Researcher: The target is the enamine deaminase RidA from Bacteroidota.

Target sequence: MERITVLAIVLLTIANLRAQEKTEKNMERKEINPWTWQDERHYAQAIEVKNPERTLYISGQTAIDANGISSTADFKSQLLLSIANLEEVLVKAGYKNTDITRITLYTTSFDELGQNFGTIQEWIVSNNIRTAITVVEVSKLFETTVVELEATAAK

Starting nanobody sequence: QVQLQESGGGLVQAGGSLRLSCAASGTIVSKYDMGWYRQAPGKQREWVAGILIGGSTKYADFVKGRFTISRDNAKNTVFLQMNSLKPEDTAVYYCNRMPLLFEKELDPWGKGTQVTVSS

Predicted complex (target, then binder):
């Protein structure tokens, strides 16, 4: 009885330590860049995530307010609101900006985006976001919106 | 039209420091993301550091922690403080605005400033 009880306690302790160690060591994020030319543009060619505990797939965030009203403001104002909406989703889900692994940016105008892309790059750099990025020009977005941010996060 | 003049290079021993300057004319450095680049003989020019319009800074992995980029808008000048220099930092250093999104054309490159780090 004593030998069985001691062995069971030791085995449970070892299992708990290994489970804790595995949890602390299993999730990894790795930036994969075969080249360096993209470094000045502040994105990665790929983000590898191994063994995340949680993954968040975020619907495209546009310049739509909390009441569902699409903005008619200028491009920069819409971009800032879209970022704010993305961050609100992250916060509600219990994620941080640094958990973002992929961003897809849709716009109705590359010219307008080009004039305002510094806003998105400043957001990425100041929040230490290490992410893959895709940027696409599309014919239309929902209603009056001109920019949309789709993201994936993992932690 | 746009002229970028780099200065402050020289010969320095490993572990030493240099401060590079980039004086601009025909453009306003506070209106663009500004970067430092370098080119060693036989190699492609590579990005070193950047300072964004909003003031955030970012560095290539090979210089992070050793170099500091800054900007003096009143003097229309960008700086690169280089500490703990290594022989592999030997290159001609250039400044320019950094490309945005699909932008492919930068301003005409200046002559650069030679940095030579002896071991």
């Amino acid at each position: 009885m004593e030998r069985i009880t001691v062995l069971a306690i030791v085995l449970l302790t070892i299992a708990n330590l290994r489970a804790q160690e595995k949890t602390e060591k299993n999730m990894e994020r790795k930036e994969i860049n075969p080249w360096t030319w993209q470094d000045e543009r502040h994105y990665a060619q790929a983000i590898e995530v191994k063994n995340p505990e949680r993954t968040l797939y975020i619907s495209g965030q546009t310049a739509i307010d909390a009441n569902g009203i699409s903005s008619t403001a200028d491009f920069k104002s819409q971009l800032l609101l879209s970022i704010a909406n993305l961050e609100e989703v992250l916060v509600k889900a219990g994620y941080k900006n640094t958990d973002i692994t992929r961003i897809t940016l849709y716009t109705t105008s590359f010219d307008e985006l080009g004039q305002n892309f510094g806003t998105i790059q400043e957001w990425i750099v100041s929040n230490n976001i290490r992410t893959a990025i895709t940027v696409v020009e599309v014919s239309k977005l929902f209603e009056t919106t001109v920019v949309e941010l789709e993201a994936t996060a993992a932690k | 039209q746009v002229q970028l003049q780099e200065s402050g290079g020289g010969l320095v021993q490993a572990g030493g420091s240099l401060r590079l300057s980039c004086a601009a004319s025909g453009t306003i450095v506070s209106k663009y993301d500004m970067g430092w680049y370098r080119q060693a003989p036989g190699k492609q020019r590579e990005w070193v550091a950047g300072i964004l319009i909003g003031g955030s800074t970012k560095y290539a992995d090979f210089v992070k922690g050793r170099f500091t980029i800054s900007r003096d808008n009143a003097k229309n000048t960008v700086f690169l403080q280089m500490n703990s220099l290594k022989p592999e930092d030997t290159a001609v250093y250039y400044c320019n605005r950094m490309p945005l999104l699909f932008e492919k054309e930068l301003d005409p490159w200046g002559k650069g400033t030679q940095v030579t780090v002896s071991s």

Modeller: Every structure and effect discussed here is a prediction, and none rests on a measurement.

Researcher: Numbering sequentially along each chain, what happens when the nanobody takes D to F at position 33 in CDR1, G to M at 54 in CDR2, and L to Y at 101 in CDR3?

Modeller: Predicted affinity is lower than for the starting design. All three side chains grow, but neither design has a reliable placement on the target, so contacts cannot explain the difference.

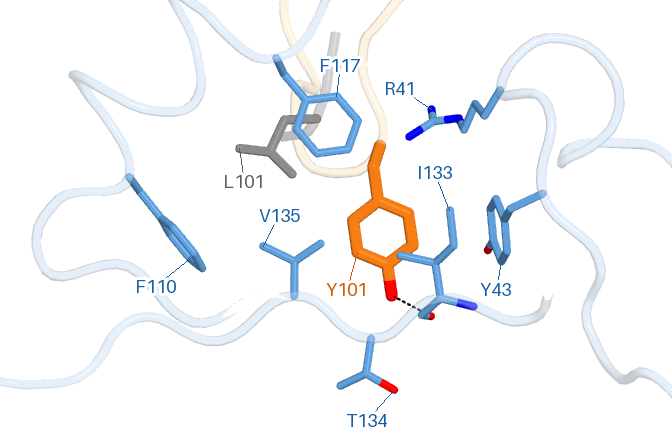
L to Y at position 101 is shown near target Y43, F117 and V135, with the old side chain gray, the new one orange and target residues blue. These views use one predicted model apiece and draw its polar contacts as dashes; the description keeps to bonds found in a majority of the models.

Researcher: How about a variant confined to CDR2: L to V at position 52, S to T at 56, and K to N at 58?

Modeller: It has lower predicted affinity than the start. It adds branching near the backbone and removes a positive charge, and how it would sit on the target remains uncertain.

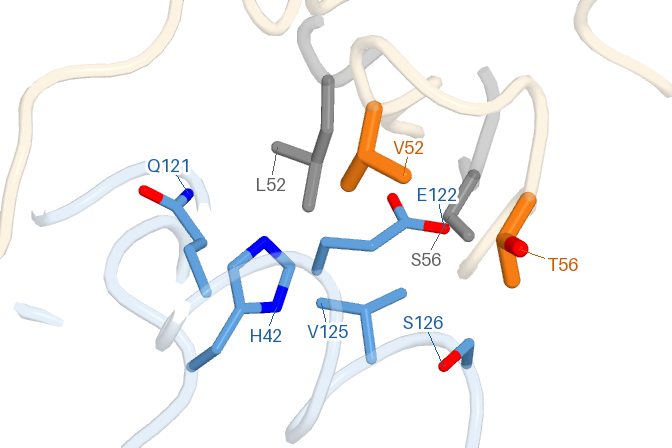
L to V at position 52 and S to T at 56 appear with target H42, Q121, E122, V125 and S126.

Researcher: And L to Y at position 52 and G to S at 54, with F to W at 102 in CDR3?

Modeller: Affinity is again predicted to be lower. Larger aromatic groups in both loops yield no settled binding mode, so I cannot single out a cause.

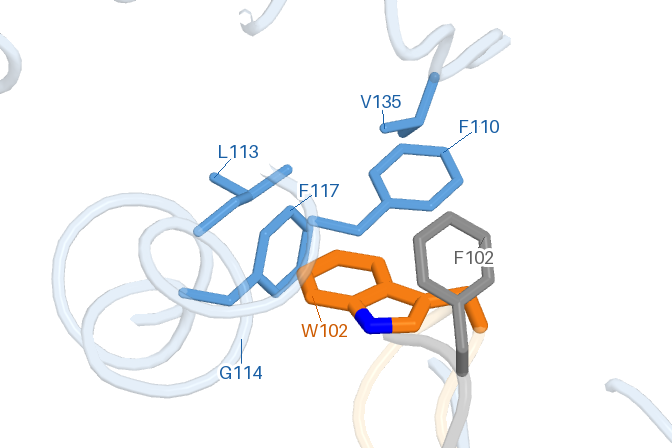
F to W at position 102 is drawn beside target F110, L113, G114, F117 and V135.

Researcher: What comes of L to I at position 52 and T to M at 57 in CDR2, plus L to R at 100 in CDR3?

Modeller: They lower predicted affinity, leaving the starting design as the current lead. CDR3 gains a positive charge, but there is no trustworthy complex in which to judge it.

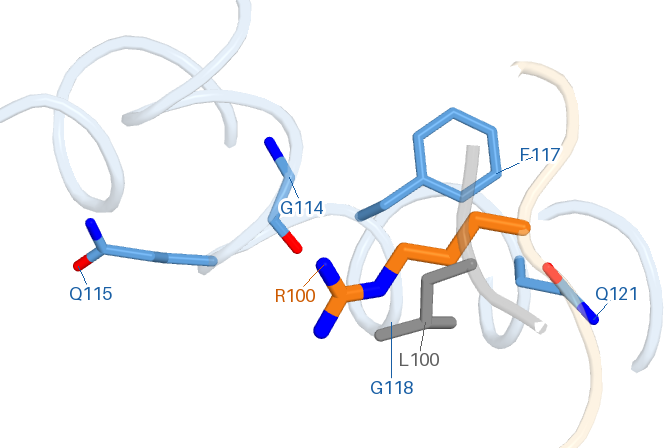
L to R at position 100 is shown with target G114, F117, G118 and Q121.

Researcher: What about K to R at position 58 with L to G at 101?

Modeller: Computed affinity is lower here too. Arginine preserves the charge, while glycine removes a hydrophobic side chain and may loosen CDR3. With the placement still unresolved, the reason stays open.

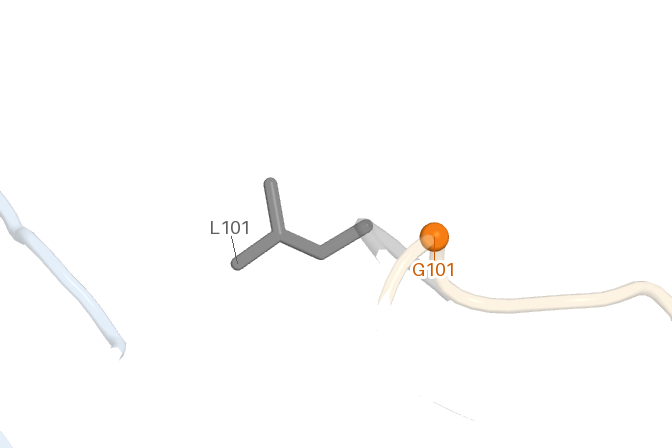
L to G at position 101 is shown with the old binder laid onto the new pose and no target residue close enough to draw.

Researcher: Suppose CDR3 takes P to L at position 99 and L to D at 100.

Modeller: Predicted affinity is higher, and this variant becomes the current lead. The nanobody now adopts a well-defined position. Its L99 makes a backbone hydrogen bond to target E40 and rests against E40 and R41, while its D100 lies against target F117.

Replacing proline frees the backbone and supplies an amide hydrogen, which may help the loop meet these helical residues. The mutations arrive together, though, so neither earns the credit alone.

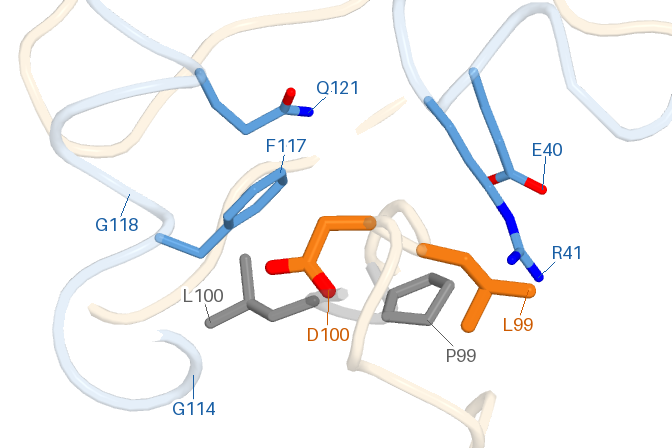
P to L at position 99 and L to D at 100 appear with target E40, R41, F117 and Q121.

Researcher: On that background, what do K to T at position 58, M to E at 98 in CDR3, and L to I at 101 do?

Modeller: Together they give higher predicted affinity, and all three carry forward. Binder M98 only grazes target E40 and H42, whereas E98 lies against E40 and hydrogen bonds to H42. Binder T58 keeps the lysine's contacts with target H42 and V125 without holding a positive charge near target R130. At binder position 101, isoleucine retains target F117 and trades Y43 for V135.

The new hydrogen bond and the relief of repulsion are both plausible contributors.

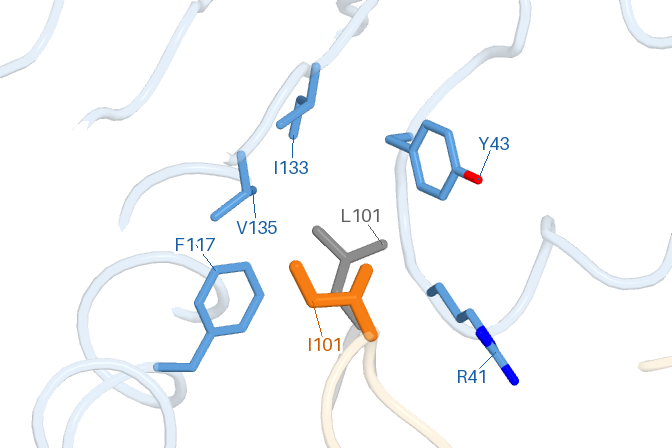
L to I at position 101 is drawn among target R41, Y43, F117, I133 and V135.

Researcher: What if part of CDR3 reverts, with E to M at position 98, L to P at 99, and D to L at 100?

Modeller: Predicted affinity is lower than the current lead's. Binder position 98 loses its hydrogen bond to target H42, position 99 loses its backbone bond to target E40, and the nanobody's framework W47 comes away from H42.

Other hydrogen bonds form, from binder T58 to target H42 and from the backbone of binder L100 and I101 to target R41, but they apparently do not compensate. The complex stays well defined, so L99 and D100 are not essential for that on this background.

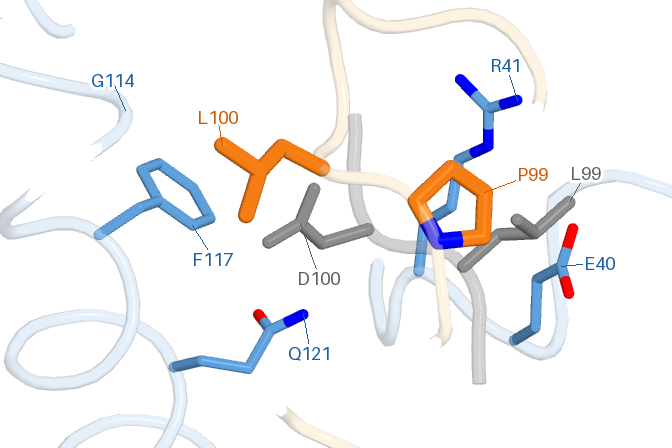
L to P at position 99 and D to L at 100 are shown with target E40, R41, G114 and F117.

Researcher: How does the current lead respond to S to K at position 56 and D to V at 100?

Modeller: With lower predicted affinity. Binder S56 hydrogen bonds to target E122 and sits against V125 and S126, while lysine merely brushes all three. Binder V100 still meets target F117, and I101 gains a backbone bond to target R41.

A small hydroxyl seems to suit this helix better than a long positive side chain, even beside a glutamate, although the valine may share the blame.

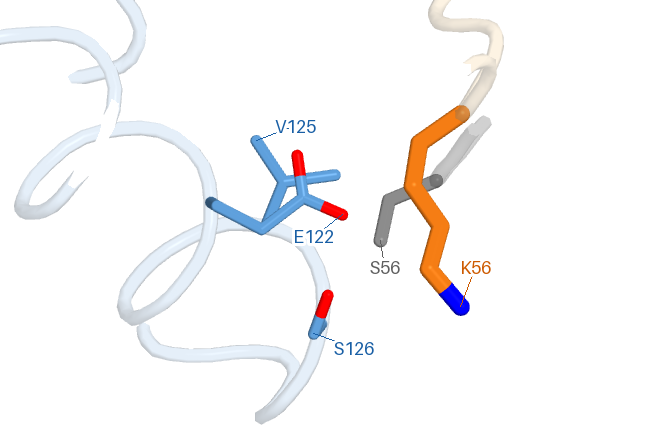
S to K at position 56 appears beside target E122, V125 and S126.

Researcher: Consider L to F at position 52, S to R at 56, and I to F at 101.

Modeller: Modelled affinity comes out lower. Binder F52 touches target Q121, E122 and V125 just as leucine does, and F101 adds target Y43 to F117 and V135. However, binder R56 retains only target S126, giving up V125 and the bond to E122, and binder E98 loses its bond to target H42. The extra aromatic contact probably cannot repay those losses.

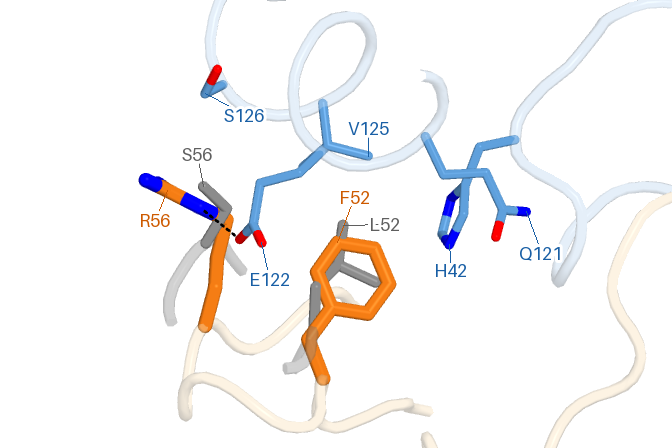
L to F at position 52 and S to R at 56 are drawn with target H42, Q121, E122, V125 and S126.

Researcher: What about L to V at position 52, T to I at 58, and F to W at 102?

Modeller: Predicted affinity is far lower, and the nanobody no longer has a dependable placement. In the current lead, L52 and T58 both meet target V125, and F102 nestles against target F110, L113, G114 and F117. Tryptophan may be too bulky for that hydrophobic patch, or the CDR2 mutations may spoil the fit around V125. This variant cannot separate the possibilities.

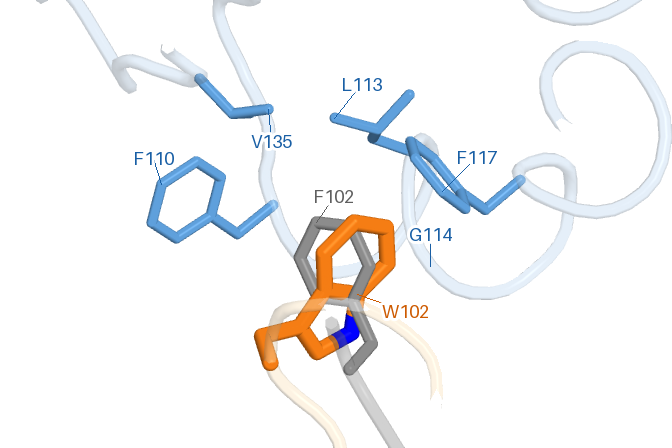
F to W at position 102 is shown among target F110, L113, G114, F117 and V135.

Researcher: And D to S at position 33, with G to D at 55 in CDR2?

Modeller: Predicted affinity is essentially unchanged, so neither mutation is kept. Before and after, binder position 33 only skims target Q121, and position 55 only skims target E122. Binder I53 gains contact with target G118, and G54 gains a backbone bond to target E122, without evident benefit. Both mutated sites seem peripheral enough to tolerate these substitutions.

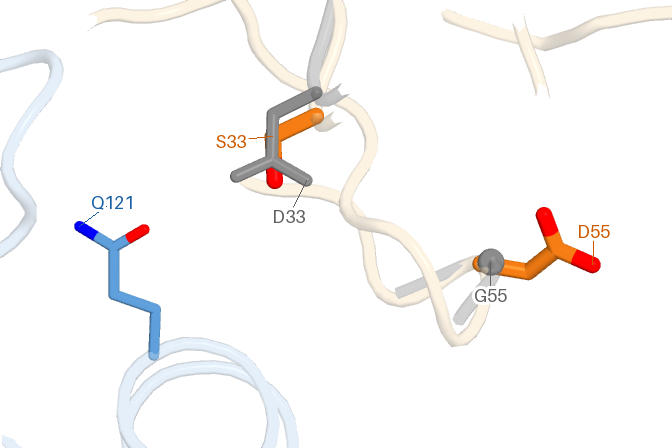
D to S at position 33 and G to D at 55 appear with target Q121.

Researcher: What follows from L to Y at position 52, E to R at 98, and F to R at 102?

Modeller: Lower predicted affinity, along with a shift in how the nanobody sits. Its Y52 hydrogen bonds to target H42 but leaves V125. Its R98 exchanges the H42 bond for a salt bridge with target E40 and a bond to that residue's backbone. The CDR2 backbone also gains bonds to target E122.

Against this, binder R102 has no lasting contact, I101 leaves target V135, and L99 no longer rests on target E40. I infer that the new polar interactions cannot replace the lost hydrophobic packing.

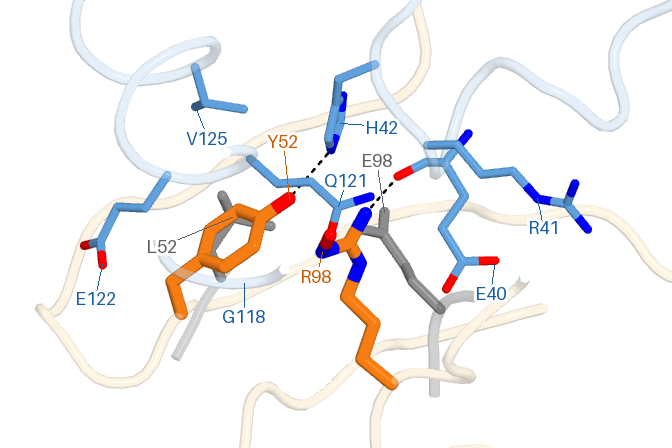
L to Y at position 52 and E to R at 98 are shown with target E40, H42, Q121, E122 and V125.

Researcher: How do S to D at position 56 and F to S at 102 fare?

Modeller: Affinity is predicted to be much lower, with no clear binding mode left. Aspartate would put a negative charge where binder S56 bonds to target E122, and serine is too small and polar to cover target F110, L113 and F117 as phenylalanine does. Either could be damaging.

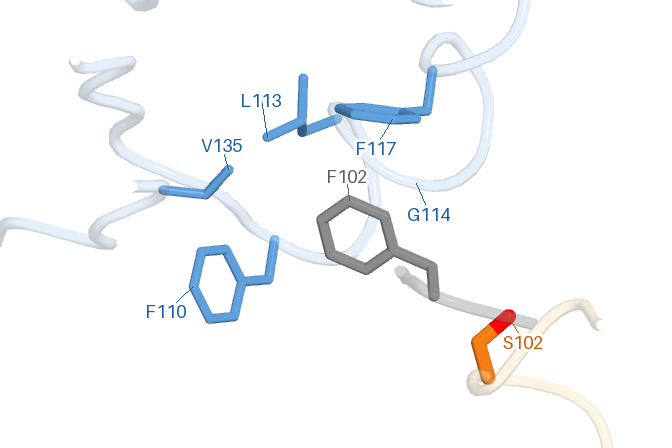
F to S at position 102 is drawn near target F110, L113, F117 and V135, with the variant laid onto the current lead's pose.

Researcher: What about G to F at position 54 and L to F at 99?

Modeller: This pair also gives far lower predicted affinity and an uncertain placement. In the current lead, G54 just reaches target E122, while L99 fits against target E40 and R41. There may be too little room for a ring at either site, or CDR2 may depend on glycine's backbone freedom.

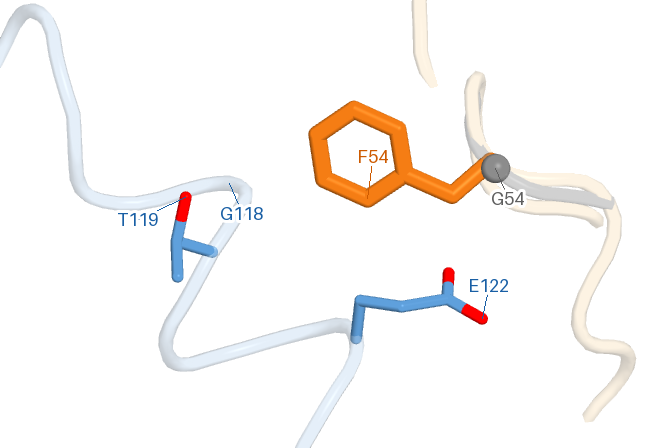
G to F at position 54 appears near target G118, T119 and E122, with the variant laid onto the current lead's pose.

Researcher: Further along CDR3, what do E to K at position 103, E to K at 105, and L to K at 106 do?

Modeller: Predicted affinity is far higher, making this the current lead. Binder L106 has no persistent target contact, but K106 forms a salt bridge with target E40. Binder K103 lightly touches target R41, as the glutamate does, and now G114 too, while position 105 has no stable contact either way. Binder D100 also gains contact with target Q121.

The salt bridge is the most direct explanation, and the large shift toward positive charge may suit a site containing target D39 and E40. No variant isolates any one lysine.

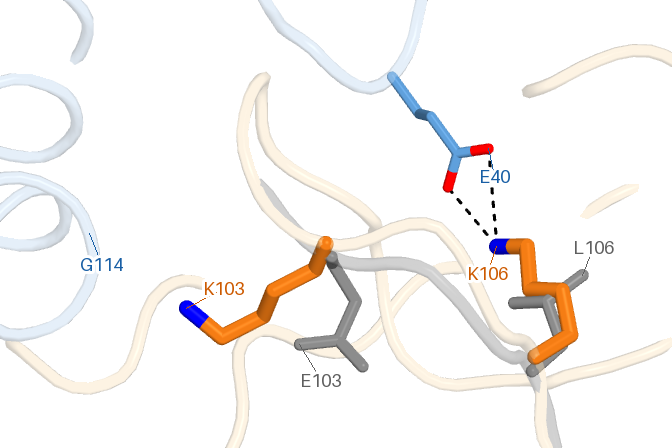
E to K at position 103 and L to K at 106 are shown with target E40 and G114.

Researcher: Which design is best overall?

Modeller: That one, with a confidently modelled interface and far higher predicted affinity than the start. It carries T58, E98, L99, D100, I101, K103, K105 and K106.

Final sequence: QVQLQESGGGLVQAGGSLRLSCAASGTIVSKYDMGWYRQAPGKQREWVAGILIGGSTTYADFVKGRFTISRDNAKNTVFLQMNSLKPEDTAVYYCNRELDIFKKKKDPWGKGTQVTVSS

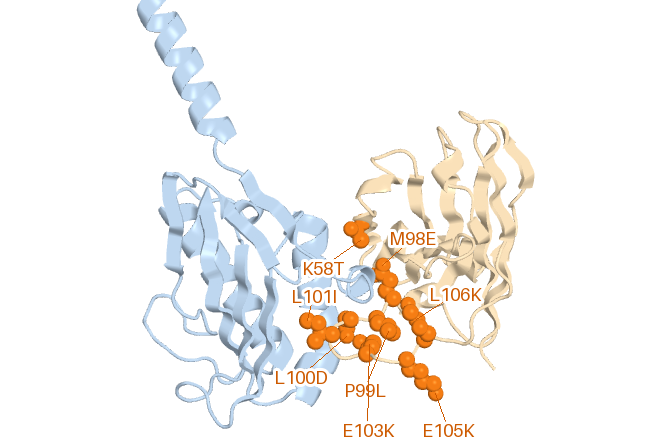
The whole final complex shows the target in pale blue, the binder in pale orange and the side chains that differ from the start as orange spheres.

Researcher: So what does this target want from a binder?

Modeller: The predictions favor a CDR3 that pairs hydrophobic packing with well-placed polar groups. Binder F102 covers target F110, L113, G114, F117 and V135, while I101 meets target Y43 and F117 in the final complex. Around target E40, R41 and H42, they favor a hydrogen-bonding glutamate at binder position 98, backbone bonds from L99 and D100, and a positive side chain at 106. The nanobody's framework helps, with Y37 bonding to target E40 and W47 lying against target D39, E40 and H42.

Along the target helix bearing Q121, E122, V125 and S126, they favor modest CDR2 side chains: leucine at 52, a small hydroxyl at 56 and uncharged threonine at 58.

They disfavor variants that replace F102, put a charge at 56, or add rings at 54 and 99. Because every variant combines mutations, these preferences are inferences, and whether any design really binds is unknown.